The target is a phage-related protein from Streptococcus: MHTIYFYKDKHGNQPVLDYMKELASLNSKDSRIKLNKLNDYIELLSQQGTRAGEPYIKHLEAEIWELRPLRDRILFVAWIDGSFVLLHHFVKKTQKTPRREIEKAKRELQDLKERGLKDEE

The starting binder is a nanobody, numbered sequentially along its chain: EVQLVESGGGLVQAGGSLRLSCAASGFTVSDYKMYWYRQAPGKQRVVVASINIGGSLTYSNSVKGRFTISRDNAKNTVYLQMNSLKPEDTAVYYCARSAITEVKLEKHWGQGTQVTVSS

All structures and outcomes described here come from computational prediction, and none has been measured in an experiment.

The first round combines p.Asn52Asp in the binder's CDR2 loop with p.Ser98Asn, p.Lys104Arg and p.Leu105Tyr in CDR3. The starting design cannot be placed reliably on the target, so the original residues have no assignable contacts. Together, the changes decrease the binder's predicted affinity. The variant's placement is also uncertain, leaving the loss unexplained, and the starting design remains the current lead.

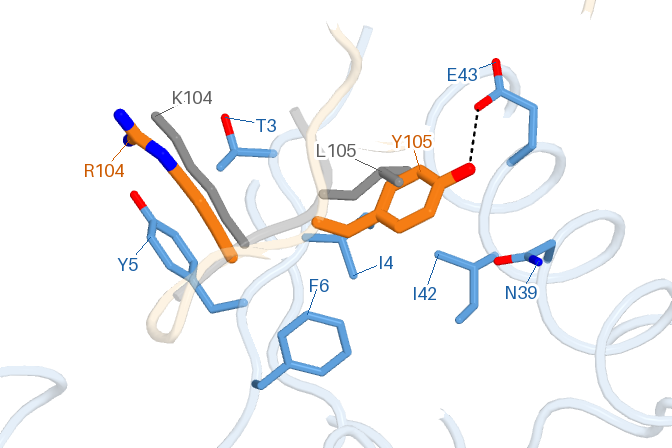
The p.Leu105Tyr and p.Lys104Arg changes, with old side chains in gray, new ones in orange and target residues, including Ile4, Tyr5 and Ile42, in blue. Throughout, dashed lines are the polar contacts of just the one model drawn; some don't hold up in repeat predictions, and the text doesn't count them.

Round 2 shortens an acidic CDR3 side chain with p.Glu102Asp, again without known contacts for the original residue. The prediction rates this change neutral for binding the target. No dependable binding geometry emerges, and the change is not kept.

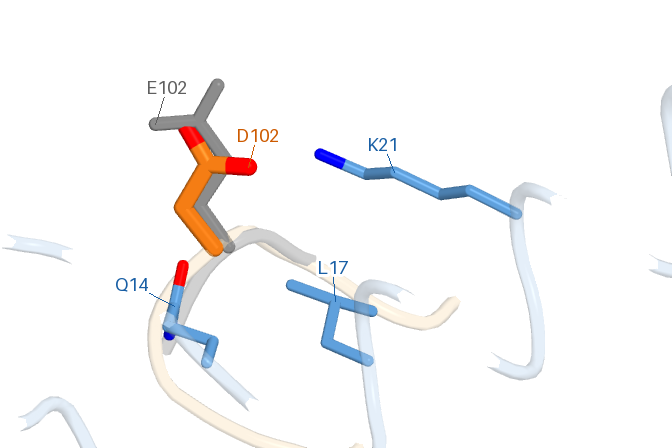
The p.Glu102Asp change with target Gln14, Leu17 and Lys21.

Round 3 introduces p.Lys107Trp, replacing a flexible, charged CDR3 residue of undetermined contacts with a large aromatic one. The change is predicted to be favorable for binding. The complex now has a well-defined arrangement, in which Trp107 lies against target Met1 and Glu43 and hydrogen-bonds to target Ser46. The indole probably suits this site because it combines a broad nonpolar face with a hydrogen-bond donor. This variant becomes the current lead.

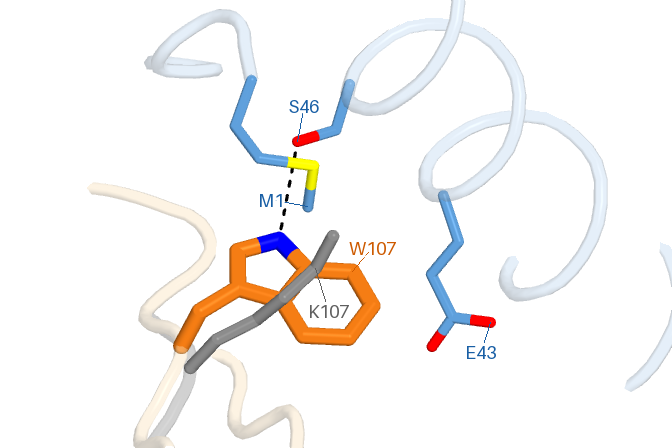
The p.Lys107Trp change with target Met1, Glu43 and Ser46.

Round 4 tests p.Glu102Pro. In the current lead, Glu102 forms a backbone hydrogen bond with target Gln14 and a salt bridge with target Lys21. The change leaves the binder's computed affinity essentially unaltered. Proline keeps the bond to Gln14 but gives up the salt bridge, suggesting that the charge pair contributes little. Glu102 is retained.

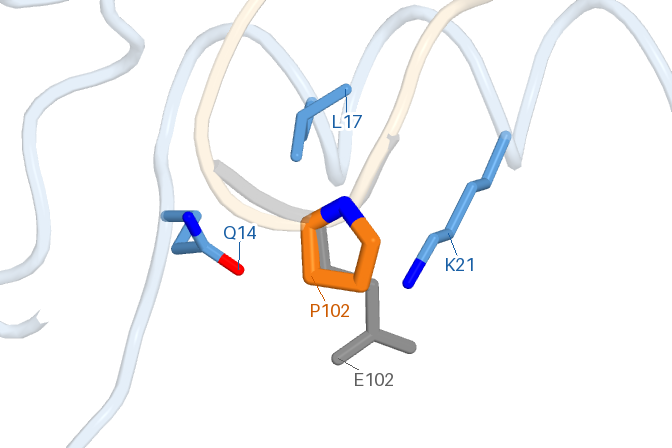
The p.Glu102Pro change beside target Gln14, Leu17 and Lys21.

Round 5 repeats p.Glu102Asp, now with Trp107 present and the glutamate engaging target Gln14 and Lys21. The change comes out as neutral for modelled binding. Aspartate preserves both the backbone hydrogen bond and the salt bridge, so the shorter acid appears to serve equally well. The current lead stands.

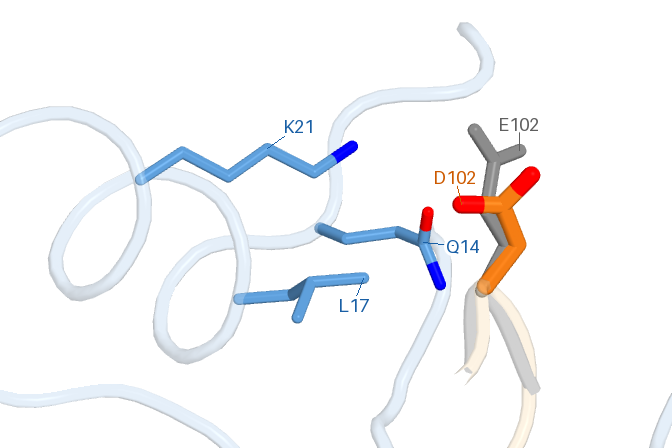
The p.Glu102Asp change beside target Gln14, Leu17 and Lys21.

In round 6, p.Trp107Thr puts a small polar side chain in place of the ring that contacts target Met1, Glu43 and Ser46. This is unfavorable for predicted binding. The binder can no longer be positioned with confidence, plausibly because threonine, like the original lysine, lacks the flat surface of the indole. Trp107 stays.

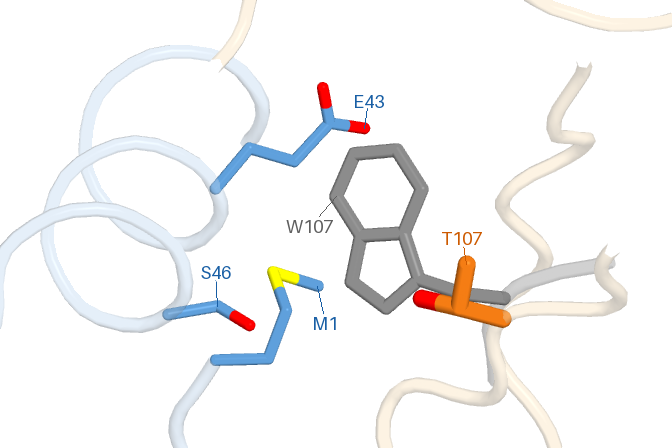
The p.Trp107Thr change with target Met1, Glu43 and Ser46.

Round 7 applies p.Lys104Ala to a CDR3 lysine that rests against target Tyr5. Within the binder, this change decreases the expected affinity for the target. No reliable contacts can be assigned to the variant. Lysine's long hydrocarbon segment can cover part of an aromatic ring, and alanine is probably too short to do so. The change is discarded.

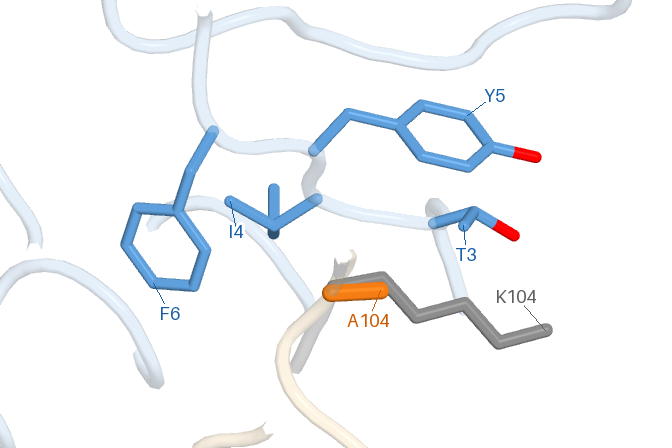
The p.Lys104Ala change with target Thr3, Ile4, Tyr5 and Phe6.

Round 8 replaces the same lysine next to target Tyr5 with an aromatic residue, through p.Lys104Phe. The prediction makes this a loser for binding by a wide margin, and the complex becomes poorly defined. Nonpolar bulk alone seems insufficient here: taken with alanine, the result suggests that lysine's reach, flexibility or charge matters. Lys104 is retained.

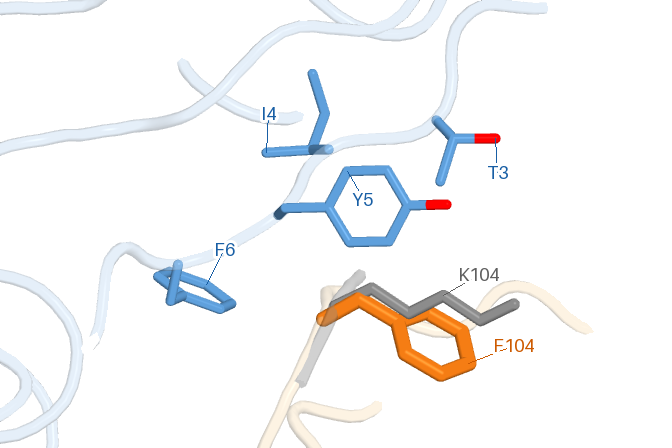
The p.Lys104Phe change with target Thr3, Ile4, Tyr5 and Phe6.

Round 9 makes p.Glu102Trp at the binder position linked to target Gln14 and Lys21. The change is computed to be strongly unfavorable for binding, and it leaves no trustworthy placement. Because proline dispenses with the salt bridge at no evident cost, the bulk of tryptophan is a likelier cause than the missing charge. The current lead is unchanged.

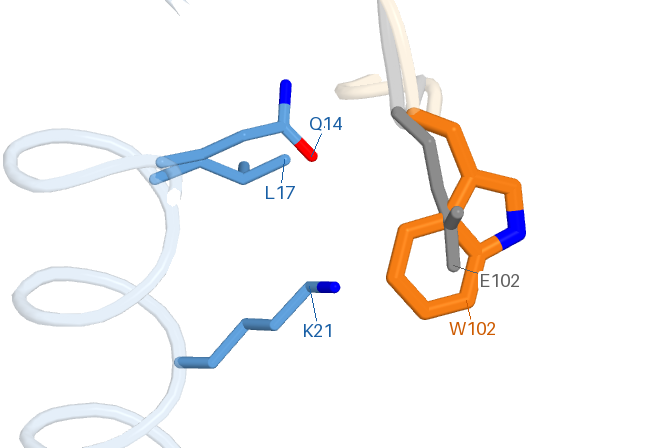
The p.Glu102Trp change with target Gln14, Leu17 and Lys21.

Round 10 combines p.Asn52Ser and p.Gly54Leu in CDR2 with p.Ile100Trp and p.Glu102Phe in CDR3. Beforehand, Asn52 only grazes target Asn36, Gly54 has no consistent partner, Ile100 nestles against target Phe6 and Met20, and Glu102 engages target Gln14 and Lys21. The set greatly decreases predicted affinity and is dropped. The new contacts cannot be determined. Two added aromatic residues may crowd the CDR3 interface, in keeping with round 9, but no single change can be blamed.

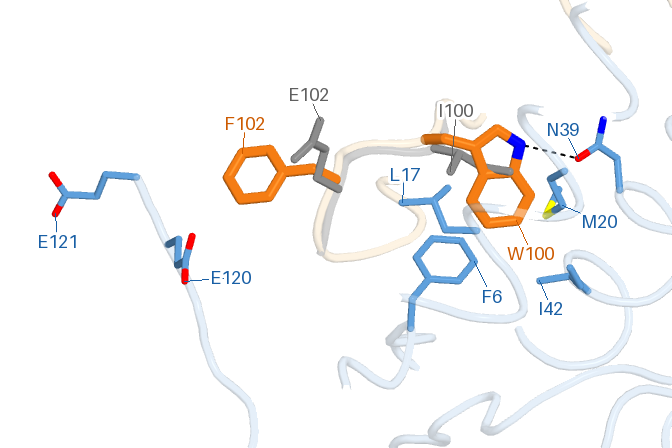
The p.Ile100Trp and p.Glu102Phe changes with target residues including Phe6, Leu17, Met20 and Ile42.

Round 11 introduces p.Thr101Trp at a CDR3 residue in marginal contact with target Phe6 and Leu17. In the prediction, this change is a heavy loser for binding. The binder's position becomes uncertain, perhaps because the loop cannot accommodate an indole while holding its binding shape. Light contact with nonpolar residues need not indicate a pocket waiting to be filled. Thr101 stays.

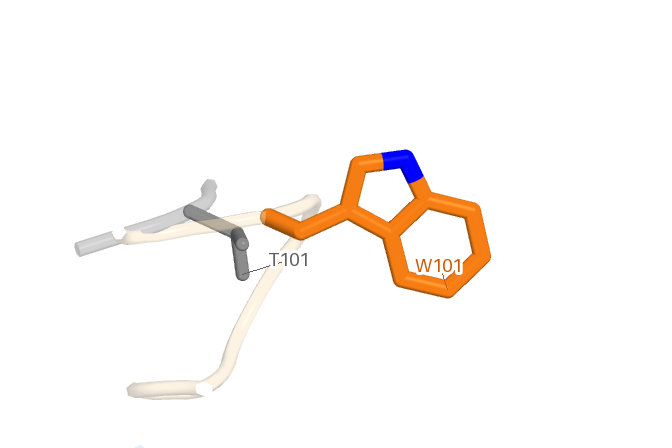
The p.Thr101Trp change, with no target residue near enough to be drawn.

Round 12 brings together p.Asn52Asp, p.Ile53Leu, p.Glu102Gly and p.Val103Thr. In CDR2, Asn52 brushes target Asn36 and Ile53 has no lasting contact. In CDR3, Glu102 meets target Gln14 and Lys21, while Val103 sits against target Tyr5 and shares a main-chain hydrogen bond with target Phe6. The combination is unfavorable for modelled binding and yields no dependable geometry. Glycine might loosen the loop, and threonine adds polarity beside an aromatic ring, but the effects cannot be separated. None of the changes is kept.

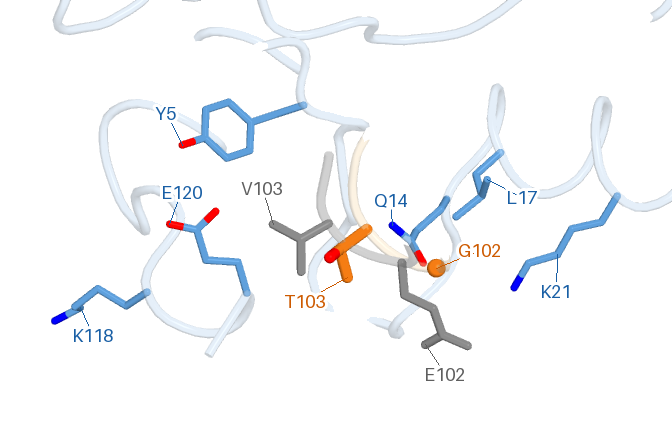
The p.Val103Thr and p.Glu102Gly changes with target residues including Tyr5, Gln14, Leu17 and Lys21.

In round 13, p.Tyr35Phe removes the hydroxyl from a CDR1 tyrosine that both leans on and hydrogen-bonds to Glu43, in a target helix. The change greatly increases the binder's predicted affinity. Phe35 keeps the ring contact with Glu43 and loses the hydrogen bond. That bond therefore seems dispensable in this background, although the contacts do not explain so large a gain. The variant, carrying Phe35 and Trp107, becomes the current lead.

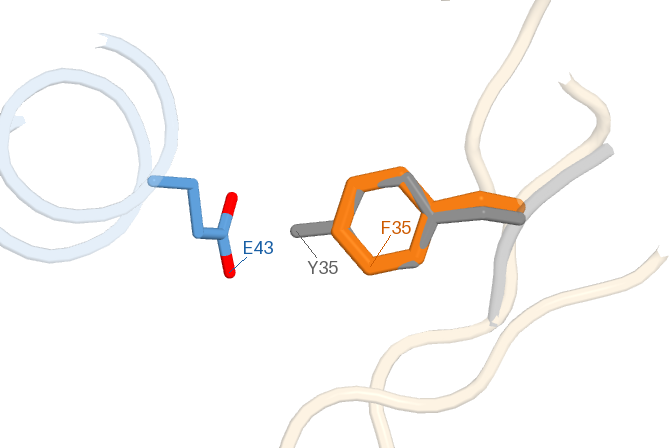
The p.Tyr35Phe change with target Glu43.

Round 14 tests p.Lys33Arg in CDR1, where the lysine forms salt bridges with target Asp40 and Glu43 and also lies along the latter. The computed verdict is neutral for binding the target. Arginine maintains these interactions and additionally touches target Asn39, so either positive side chain appears to satisfy this acidic patch. The current lead keeps Lys33.

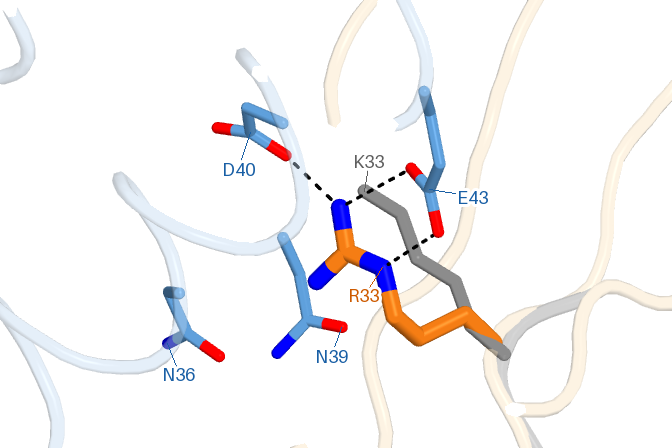
The p.Lys33Arg change with target Asn36, Asn39, Asp40 and Glu43.

Round 15 revisits p.Glu102Pro in the Phe35 background, where Glu102 shows only its backbone hydrogen bond to target Gln14. The change is predicted to be neutral for binding. That bond persists, while binder Leu105 loses contact with target Ile42. As in round 4, the glutamate side chain appears replaceable by a compact one. Proline is not adopted.

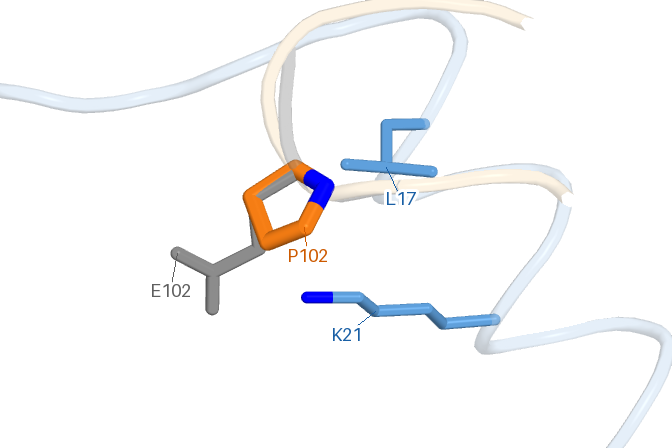
The p.Glu102Pro change with target Leu17 and Lys21.

Round 16 joins p.Asp31Glu and p.Lys33Arg in CDR1 to p.Ile53Pro and p.Gly54Glu in CDR2. Of the outgoing residues, only Lys33 contacts the target steadily, at Asp40 and Glu43. Together, the changes increase the binder's modelled affinity. Arg33 keeps both salt bridges and now rests against Asp40. Glu54 forms a salt bridge with target Arg32 and a hydrogen bond with target Asn36, which Pro53 just reaches. Glu31 finds no steady partner, and binder Ser98 gains contact with target Glu43. The new polar contacts from CDR2 are a plausible source of the gain, but no variant isolates them. All four changes enter the current lead.

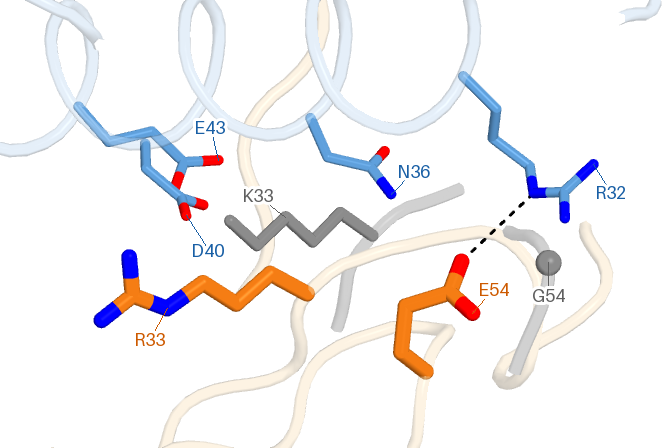
The p.Lys33Arg and p.Gly54Glu changes with target Arg32, Asn36, Asp40 and Glu43.

Round 17 reverses a charge with p.Glu102Arg. In the current lead, Glu102 has both the backbone bond to target Gln14 and the salt bridge to target Lys21. The prediction marks this change as a severe loser for binding. Arg102 retains only the backbone bond. Elsewhere, binder Glu54 loses its salt bridge to target Arg32, and binder Trp107 no longer presses against target Ser46. Binder Arg33, Tyr37 and Asn52 gain contacts with target Asn39, Gln47 and Asn36, respectively. Since uncharged proline is tolerated, repulsion from Lys21 or the size of arginine is the likely problem. Glu102 stays.

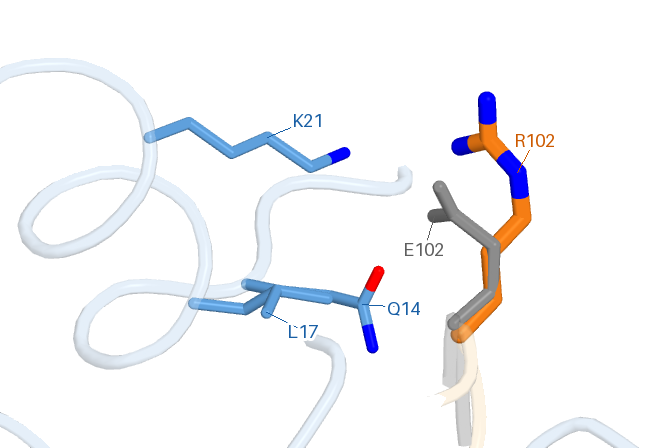
The p.Glu102Arg change with target Gln14, Leu17 and Lys21.

Round 18 applies p.Phe35Tyr, returning the hydroxyl to the CDR1 ring that lies against target Glu43. The change is favorable for predicted binding and is kept. Tyr35 now touches and hydrogen-bonds to both Glu43 and Gln47 of the target. Binder Val47, in the framework, also meets target Gln47, while the salt bridge from binder Glu54 to target Arg32 is lost. The contrast with round 13 indicates a dependence on context: the changes from round 16 may seat the binder so that the hydroxyl can reach an additional partner.

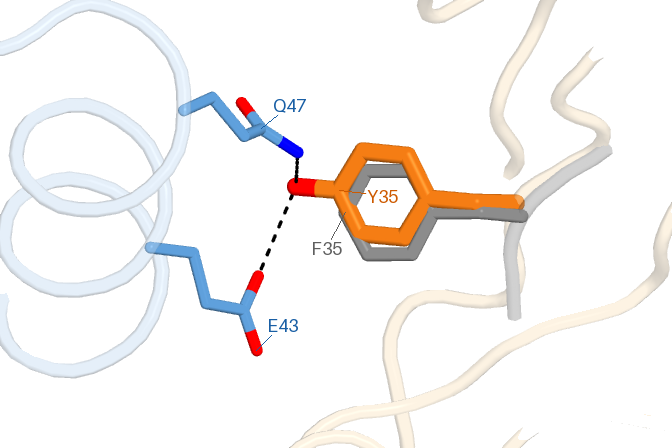
The p.Phe35Tyr change with target Glu43 and Gln47.

The best design overall is that of round 18, which differs from the start by p.Asp31Glu, p.Lys33Arg, p.Ile53Pro, p.Gly54Glu and p.Lys107Trp. It is predicted to bind far better than the starting design, with a confidently modelled interface. Its sequence is: EVQLVESGGGLVQAGGSLRLSCAASGFTVSEYRMYWYRQAPGKQRVVVASINPEGSLTYSNSVKGRFTISRDNAKNTVYLQMNSLKPEDTAVYYCARSAITEVKLEWHWGQGTQVTVSS

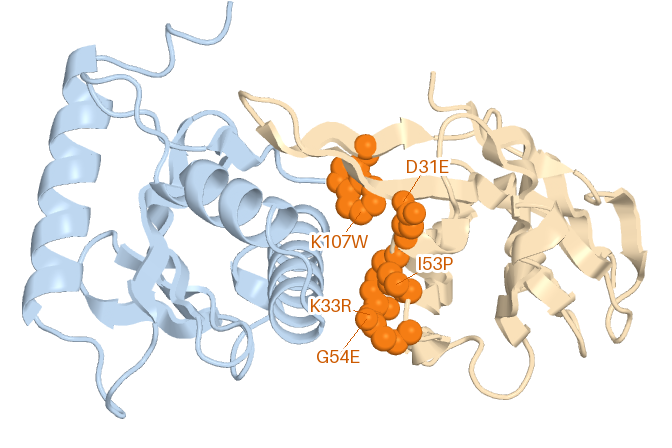
The whole final complex, with the target in pale blue, the binder in pale orange and side chains that differ from the start as orange spheres.

For this target, the predictions favor a CDR3 that runs alongside the target's N-terminal strand, with binder Val103 and Leu105 making main-chain hydrogen bonds to target Phe6 and Ile4. Around this pairing, aliphatic Ile100 covers target Phe6 and Met20, and the long, flexible Lys104 lies on target Tyr5. Tryptophan at binder position 107 is the best-supported single gain, spanning target Met1 and the helix bearing Glu43, Ser46 and Gln47.

Along that helix, the predictions favor lysine or arginine at binder position 33, facing target Asp40. Position 35 carries an aromatic ring, with tyrosine preferred in the final background and phenylalanine in the earlier one. Binder Glu54 and Ser98 add hydrogen bonds to target Asn36 and Glu43, and framework Tyr37, Val47 and Trp109 extend the interface around target Met1 and Gln47, although none of these is tested alone.

The predictions disfavor tryptophan at binder position 101, alanine or phenylalanine at 104, and lysine or threonine at 107. Position 102 accepts glutamate, aspartate or proline, whereas bulky tryptophan and positively charged arginine carry large predicted penalties there.